Interviewer: The target is a DUF1330 domain-containing protein from a Rhodospirillaceae bacterium.

Target sequence: MAKKRRPTAAQFRELSDHPRKGPIQMINLLKFRDRAQYNDGEVENSDVSGREAYGRYGKLVGEIVAGLGGCVIWSGTPEVVAVGDDGDLWDEVAIVEYPSREAFVAMLSMPEYRAAHVHREAGLDHQKLIECRPGGDAFS

Starting minibinder: SDDDFDELIEFMEAFLKFAKKNDPKNDKYYMAFLEDLFEDYLEAAGGGDDEDDEDDEDAIRRLLAAFQ

The two are predicted to dock like this:
Amino acid sequence: MAKKRRPTAAQFRELSDHPRKGPIQMINLLKFRDRAQYNDGEVENSDVSGREAYGRYGKLVGEIVAGLGGCVIWSGTPEVVAVGDDGDLWDEVAIVEYPSREAFVAMLSMPEYRAAHVHREAGLDHQKLIECRPGGDAFS
Amino acid sequence: SDDDFDELIEFMEAFLKFAKKNDPKNDKYYMAFLEDLFEDYLEAAGGGDDEDDEDDEDAIRRLLAAFQ
């Protein structure tokens, strides 16, 4: 239970109480399990890699995000840590835009999202999820 | 543990406050989500068999009822 797949209450309050309205971009840094860990009977084909299980979630959530007015901006598969430590090699990186914090939070309770979430839990070992305002200033 | 339960309660309160303010018509979905979260808490704590878990369940029920 030490691995991070869910926000703490403090993290959620900071996100939910944030006063800025408008689009958010979520930076997803993802580390997959070697093998998917479904509960018995959750799915018919459970003997897959963590990456494959997460991919099931990714396809479903991509459609849900699009329906909310968001999109996957970018994704990539890290191959090399050019600067950093060995633990900095994530398995996948994605940037997902939502039209608002309200849309992101509402998604968590949607029946379609809750159904897809079983695949995320089966495939994901841990993650970092970092909210950004679109348009960074350091390069403008 | 009591710290883990307090953490769950704080999260649920923050979530309900946000949901009621921004999307009050979907309370059924928020309730189902939070019940799933509580079940995850019970599984992580090694099952829900003792009297502390019954007190936790009563506290959760009161929180959810107040949301309605």
């Amino acid at each position: 239970m030490a691995k991070k797949r869910r926000p703490t209450a403090a993290q959620f309050r900071e996100l939910s109480d944030h006063p800025r309205k408008g689009p958010i971009q979520m930076i997803n840094l993802l580390k997959f399990r070697d093998r998917a860990q479904y509960n018995d009977g959750e799915v018919e084909n459970s003997d897959v890699s963590g990456r494959e299980a997460y991919g099931r979630y990714g396809k479903l959530v991509g459609e849900i995000v699009a329906g909310l007015g968001g999109c996957v901006i970018w994704s990539g598969t890290p191959e090399v840590v050019a600067v950093g430590d060995d633990g900095d090699l994530w398995d996948e990186v994605a940037i997902v835009e939502y039209p608002s914090r309200e849309a992101f939070v509402a998604m968590l309770s949607m029946p379609e999202y809750r159904a897809a979430h079983v695949h995320r839990e089966a495939g994901l070992d841990h993650q970092k999820l970092i909210e950004c305002r679109p348009g960074g200033d350091a390069f403008s | 543990s009591d710290d883990d339960f307090d953490e769950l309660i704080e999260f649920m309160e923050a979530f309900l406050k946000f949901a009621k303010k921004n999307d009050p018509k979907n309370d059924k979905y928020y309730m189902a989500f939070l019940e799933d979260l509580f079940e995850d808490y019970l599984e992580a704590a090694g099952g829900g068999d003792d009297e502390d878990d019954e007190d936790d369940e009563d506290a959760i029920r009161r929180l959810l009822a107040a949301f309605q």

All structures and binding effects discussed here are computed predictions, not laboratory measurements.

The first trial is F33D. The binder's F33, on helix 2, rests against target L108 and S109. Is this an upgrade for binding?

Designer: No, it's a predicted downgrade, and the variant has no reliable placement on the target. Aspartate probably makes a poor partner for the hydrophobic L108. The starting design remains the parent, the best design so far.

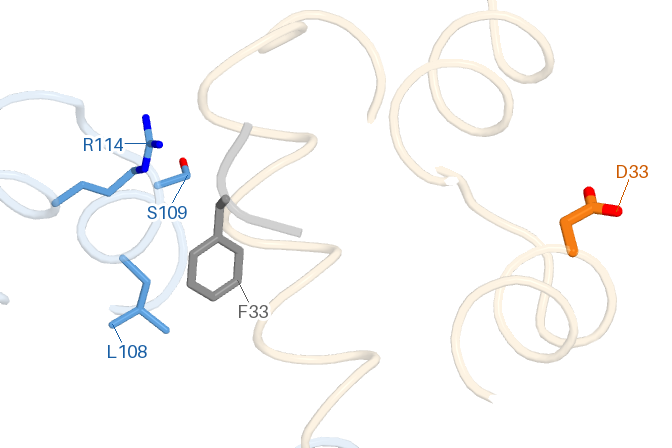
F33D overlaid on the parent's pose, with the old side chain gray, the new one orange, and target L108, S109 and R114 blue. Only one of the repeated predictions is pictured each time, with dashes for its possible hydrogen bonds; a bond that most other predictions lack is treated as absent in the text.

Interviewer: On binder helix 1, F18 touches target S16, E102 and V105, and N22 also meets E102. Does F18S+N22H enhance affinity?

Designer: No, predicted affinity is diminished, and no clear binding mode emerges. Serine may leave the surface under the ring uncovered, though either substitution could be responsible.

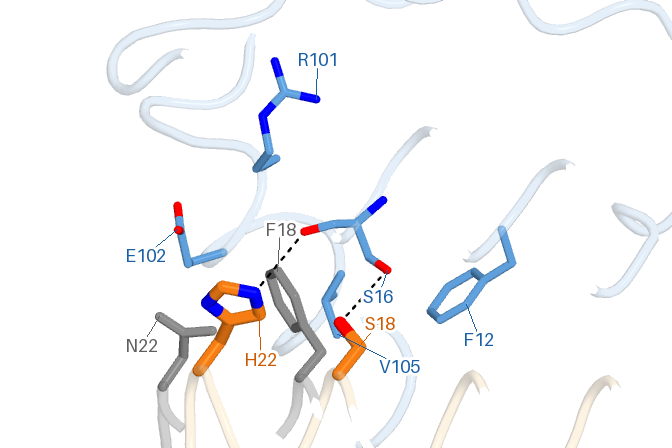
F18S+N22H, with target F12, S16, E102 and V105.

Interviewer: F18L alone puts another hydrophobic residue at that same spot. Verdict?

Designer: Detrimental, by prediction, with the docking uncertain, so F18 stays. Hydrophobicity alone seems insufficient; this patch may need the reach and flat face of a ring.

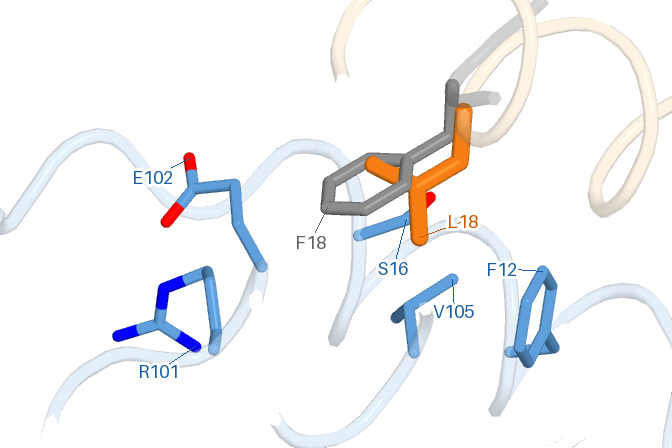
F18L, with target F12, S16, E102 and V105.

Interviewer: Binder E7, on helix 1, lies against target T8 and A9 and hydrogen-bonds to the A9 backbone. What does E7D do to affinity?

Designer: It raises predicted affinity, and this becomes the parent. D7 keeps the T8 contact and the hydrogen bond, and adds a salt bridge to target R6. Binder F11 now reaches R6 too, while binder A14 loses touch with target R13. The shorter side chain probably positions its carboxylate to serve both arginine and backbone.

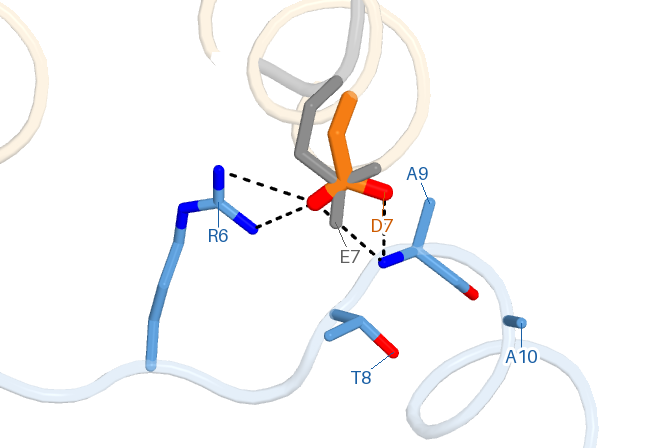
E7D, with target R6, T8, A9 and A10.

Interviewer: Binder M31, on helix 2, has no lasting contact with the target. Should I expect M31K to leave binding intact, or change it?

Designer: Expect a change for the better, so it carries forward. K31 makes no consistent contact either. Binder Y30 gains target V105 and A106, binder A32 gains target R114, and binder F33 loses target S109. Any benefit looks indirect; perhaps lysine suits the surface of this very acidic binder.

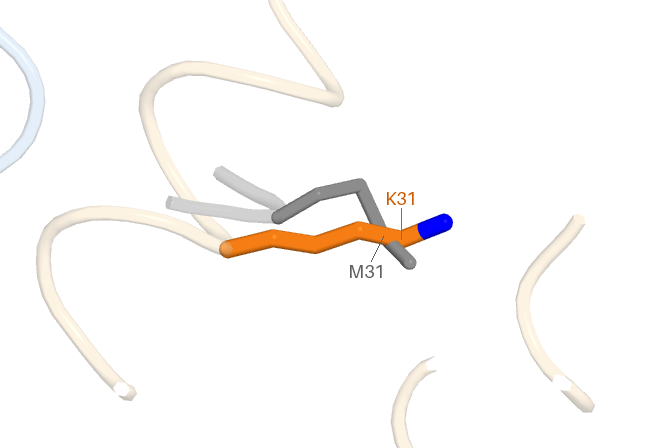
M31K, with no target residue near enough to show.

Interviewer: Next is F11D+A14L+Y30H+D40K. Binder F11 sits against target R6, P7, A9 and F12, A14 against target F12, and Y30 against target V105, A106 and S109. Binder D40 lies near the similarly charged target E121. Is this an upgrade?

Designer: No, it's a large predicted downgrade, with no dependable complex. Putting a charge where F11 covers nonpolar groups is a plausible cause, but the substitutions can't be separated.

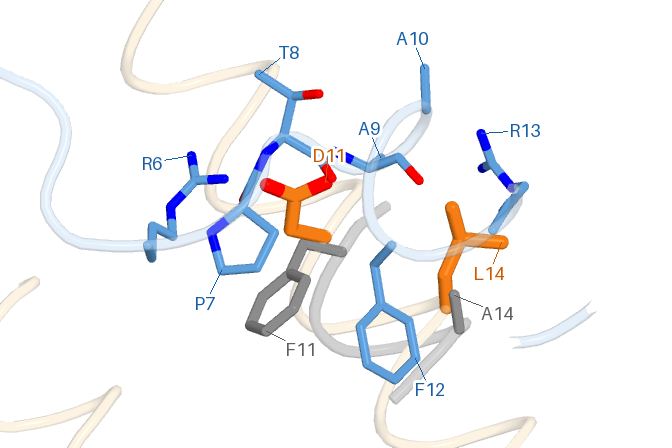
F11D+A14L overlaid on the parent's pose, with target R6, P7, A9, F12 and R13.

Interviewer: Take F11Y+F15Y+Y29D+F33Y. Binder F11 has those same partners, and its helix 1 neighbor F15 touches target F12, V105 and L108. On helix 2, Y29 meets target S109 and P111, and F33 meets L108. Is affinity enhanced?

Designer: Yes, predicted affinity is enhanced, making this the parent. Each position keeps its partners. Y15 adds hydrogen bonds to S109 and the V105 backbone, and Y33 picks up S109. Binder Y30 lets go of V105 and A106, and binder A32 of target R114. Tyrosine can preserve ring packing while reaching polar groups, which may help, but no single substitution can take the credit.

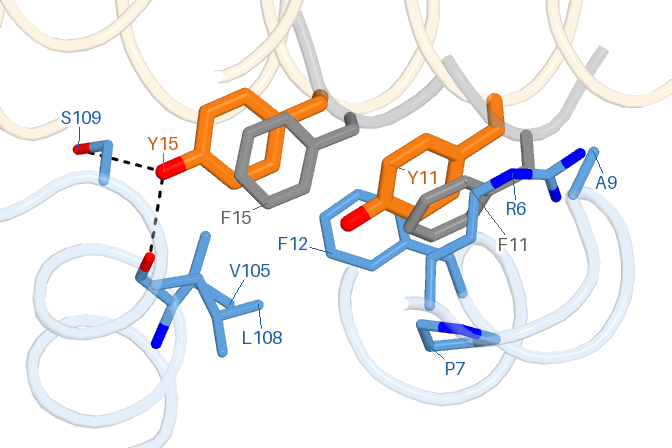
F11Y+F15Y, with target R6, P7, A9, F12, V105, L108 and S109.

Interviewer: Binder D4, early in helix 1, only grazes target R6. Verdict on D4E?

Designer: Neutral in the prediction, so the parent stands. E4 is just as loosely engaged with R6. With the charge preserved, extra length probably matters little at this edge.

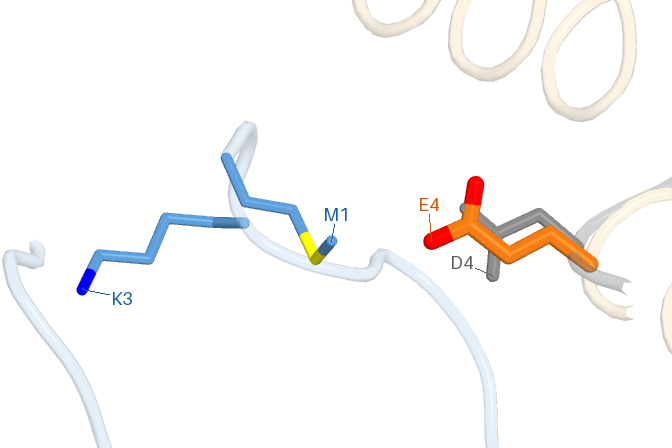
D4E, with target M1 and K3.

Interviewer: Binder Y11 covers target R6, P7, A9 and F12, while D36, on helix 2, forms a salt bridge with target R114. What does Y11Q+D36A do to affinity?

Designer: It sharply reduces computed affinity and leaves the binding geometry unresolved. Losing a ring from one helix and a charge pair from the other probably costs the binder its hold, in unknown proportions.

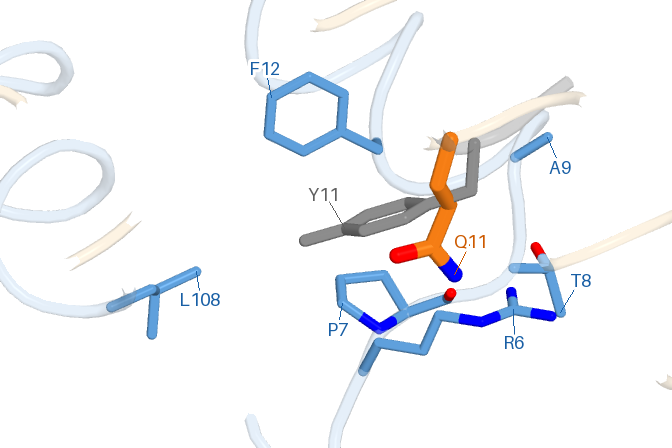
Y11Q overlaid on the parent's pose, with target R6, P7, A9 and F12.

Interviewer: Binder P24, in the loop between the helices, has no persistent target contact. Should I expect P24L to leave binding intact?

Designer: Expect a change, much for the worse, with no trustworthy placement. Contacts don't explain it. Proline restricts the backbone, so it may shape the turn that aligns the helices.

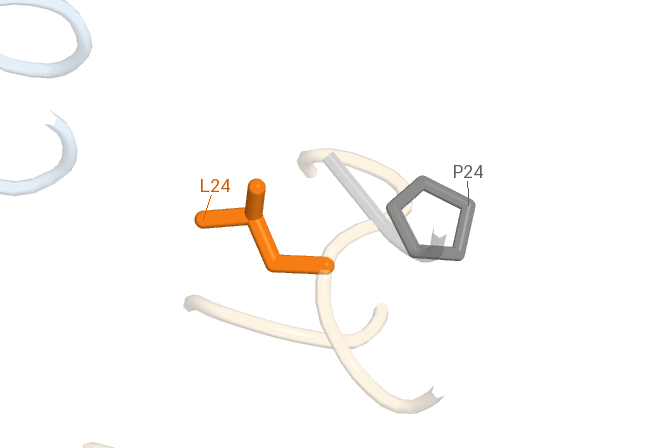
P24L, with no target residue near enough to show.

Interviewer: Now L8I+Y15R+Y30F+D36Y. Binder L8 touches target R6, Y30 touches target S109, and D36 pairs with target R114. Binder Y15 lies on target F12, V105 and L108, hydrogen-bonding to V105 and S109. An upgrade?

Designer: No, a steep predicted downgrade, without a convincing complex. Arginine would bring charge into a hydrophobic patch, and tyrosine cannot replace the salt bridge. Both are suspects, though neither is isolated.

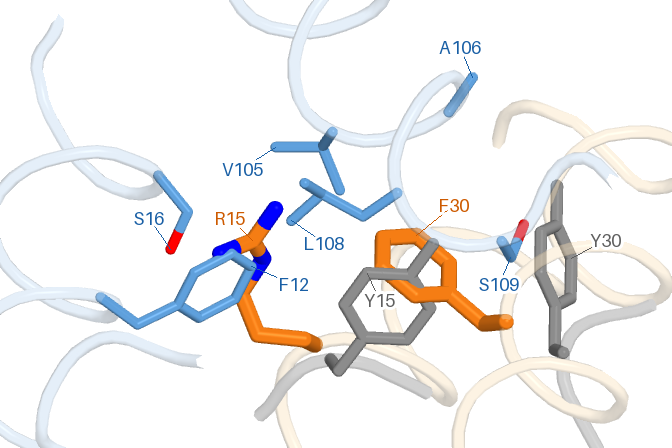
Y15R+Y30F overlaid on the parent's pose, with target F12, V105, L108 and S109.

Interviewer: Binder D7 pairs with target R6, touches T8 and hydrogen-bonds to the A9 backbone. Does D7F enhance affinity?

Designer: No, modelled affinity is greatly diminished, and the binder's position becomes uncertain. A phenyl ring can form neither the salt bridge nor the hydrogen bond, which likely explains the loss.

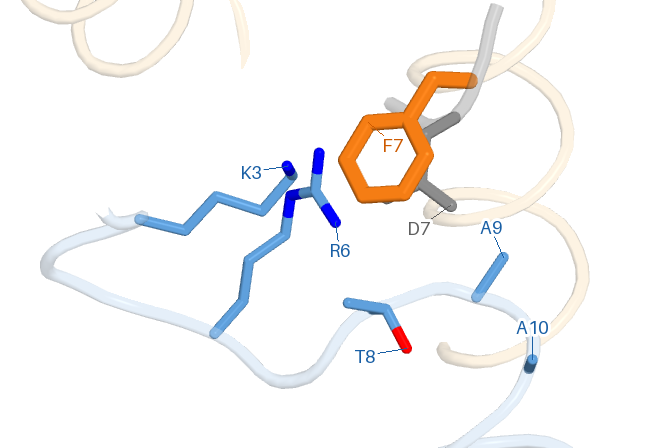
D7F overlaid on the parent's pose, with target R6, T8 and A9.

Interviewer: D7E+L8Q+D36G+L37V changes that same aspartate, along with binder L8 and L37, both against target R6, and D36, the partner of target R114. Verdict?

Designer: Predicted to be strongly detrimental, with no settled binding mode. It reverses the earlier E7D gain and probably disturbs the packing around R6. Glycine also removes a charge and may loosen helix 2. Their individual shares are unknown.

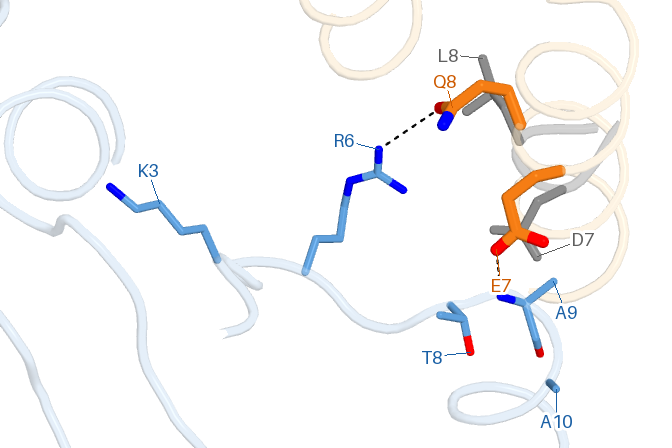
D7E+L8Q, with target R6, T8 and A9.

Interviewer: Binder E10, on helix 1, forms a salt bridge with target R13. What does E10R do to affinity?

Designer: It reduces predicted affinity severely, and no reliable arrangement appears. Reversing the charge likely turns attraction to R13 into repulsion.

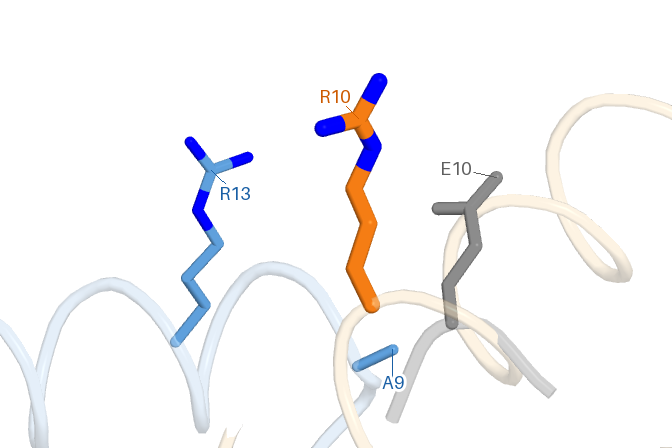
E10R, with target A9 and R13.

Interviewer: On binder helix 2, Y30 leans on target S109, while A44 has no regular target contact. Should I expect Y30Q+A44E to leave binding intact, or change it?

Designer: Expect a change for the better; this becomes the parent. Q30 only brushes S109, E44 finds no steady partner, and binder Y15 loses its hydrogen bonds to target V105 and S109. The contacts don't account for the gain, but they suggest those hydrogen bonds are dispensable.

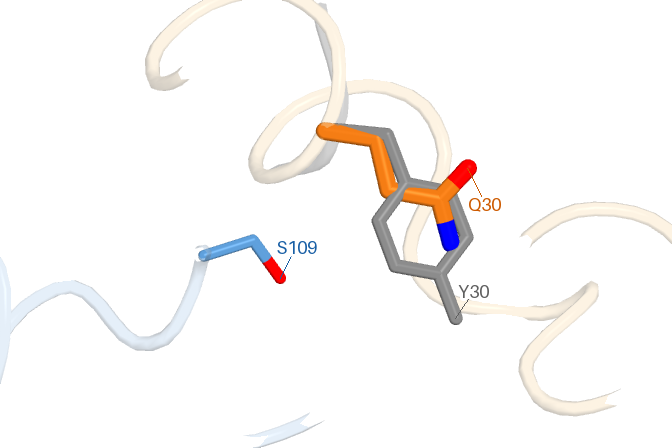
Y30Q, with target S109.

Interviewer: Consider D7E+E10V+F18D+A32Y. Binder D7 engages target R6, T8 and A9, and E10 pairs with target R13. Binder F18 covers target F12, S16, E102 and V105, while A32 skims target R114. Is it an upgrade?

Designer: No, it's a major predicted downgrade, with no credible docking. Several causes may combine: the longer acid returns at position 7, the R13 salt bridge is removed, and an aspartate replaces a ring beside the negative E102.

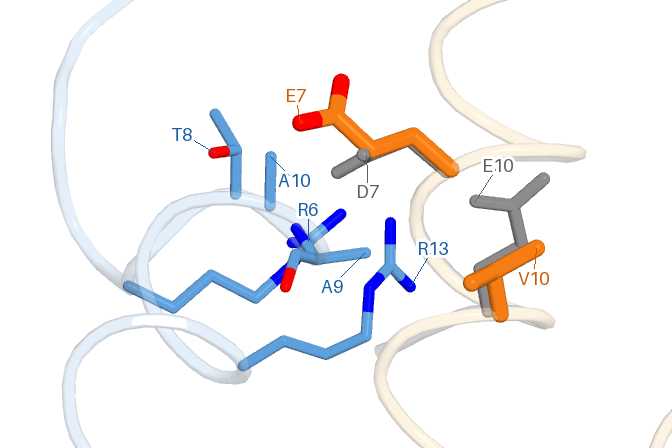
D7E+E10V overlaid on the parent's pose, with target R6, T8, A9 and R13.

Interviewer: Binder G48 sits in a loop without sustained target contact. Does G48S enhance affinity?

Designer: No, predicted affinity is comparable, and the parent is kept. S48 finds no stable partner either, so the position probably lies too far from the interface for this small change to matter.

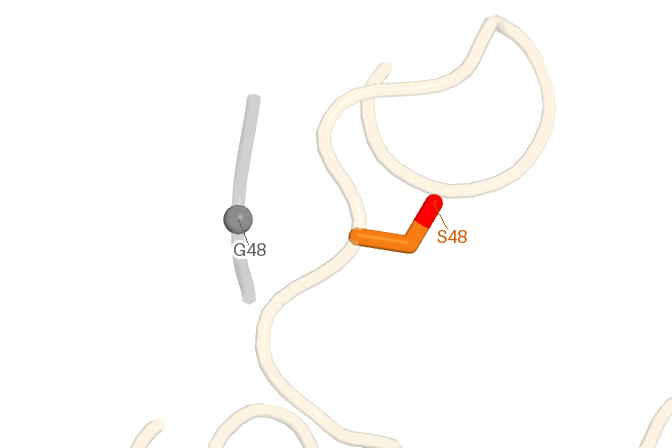
G48S, with the parent overlaid on the variant's pose and no target residue near enough to show.

Interviewer: Which design is best overall?

Designer: The one carrying E7D+F11Y+F15Y+Y29D+Y30Q+M31K+F33Y+A44E. Its predicted binding is far better than the starting design's, and its interface is modelled with confidence.

Final sequence: SDDDFDDLIEYMEAYLKFAKKNDPKNDKDQKAYLEDLFEDYLEEAGGGDDEDDEDDEDAIRRLLAAFQ

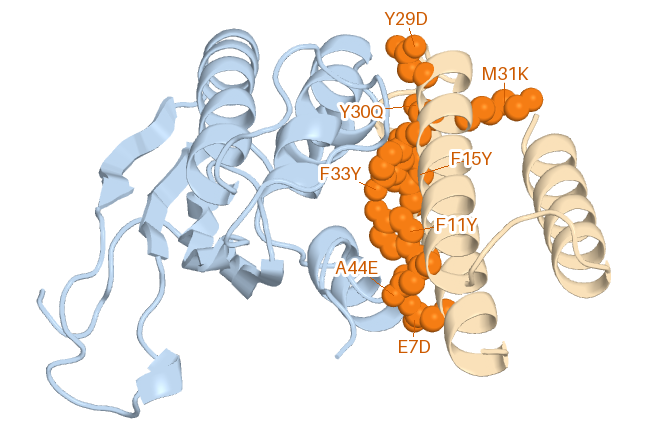
The whole final complex, with the target pale blue, the binder pale orange, and side chains that differ from the start as orange spheres.

Interviewer: What does this target want from a binder?

Designer: The predictions favor an aromatic center bordered by acids. Binder Y11, Y15 and F18 gather around target F12, with Y15 and F18 also covering V105, while binder Y33 lies on target L108 and S109. Phenylalanine and tyrosine both appear acceptable at 11, 15 and 33, whereas even leucine falls short at 18.

Around them, binder D7, E10 and D36 pair with target R6, R13 and R114, respectively. Position 7 favors aspartate over glutamate. The case for D36, and for binder L8 and L37 against R6, is less direct, since they change only alongside other substitutions.

Away from the interface, the predictions favor lysine at 31 and keeping proline at 24. They argue against replacing the central rings with small or charged side chains, putting a hydrophobic ring at 7, or facing target R13 with a positive charge.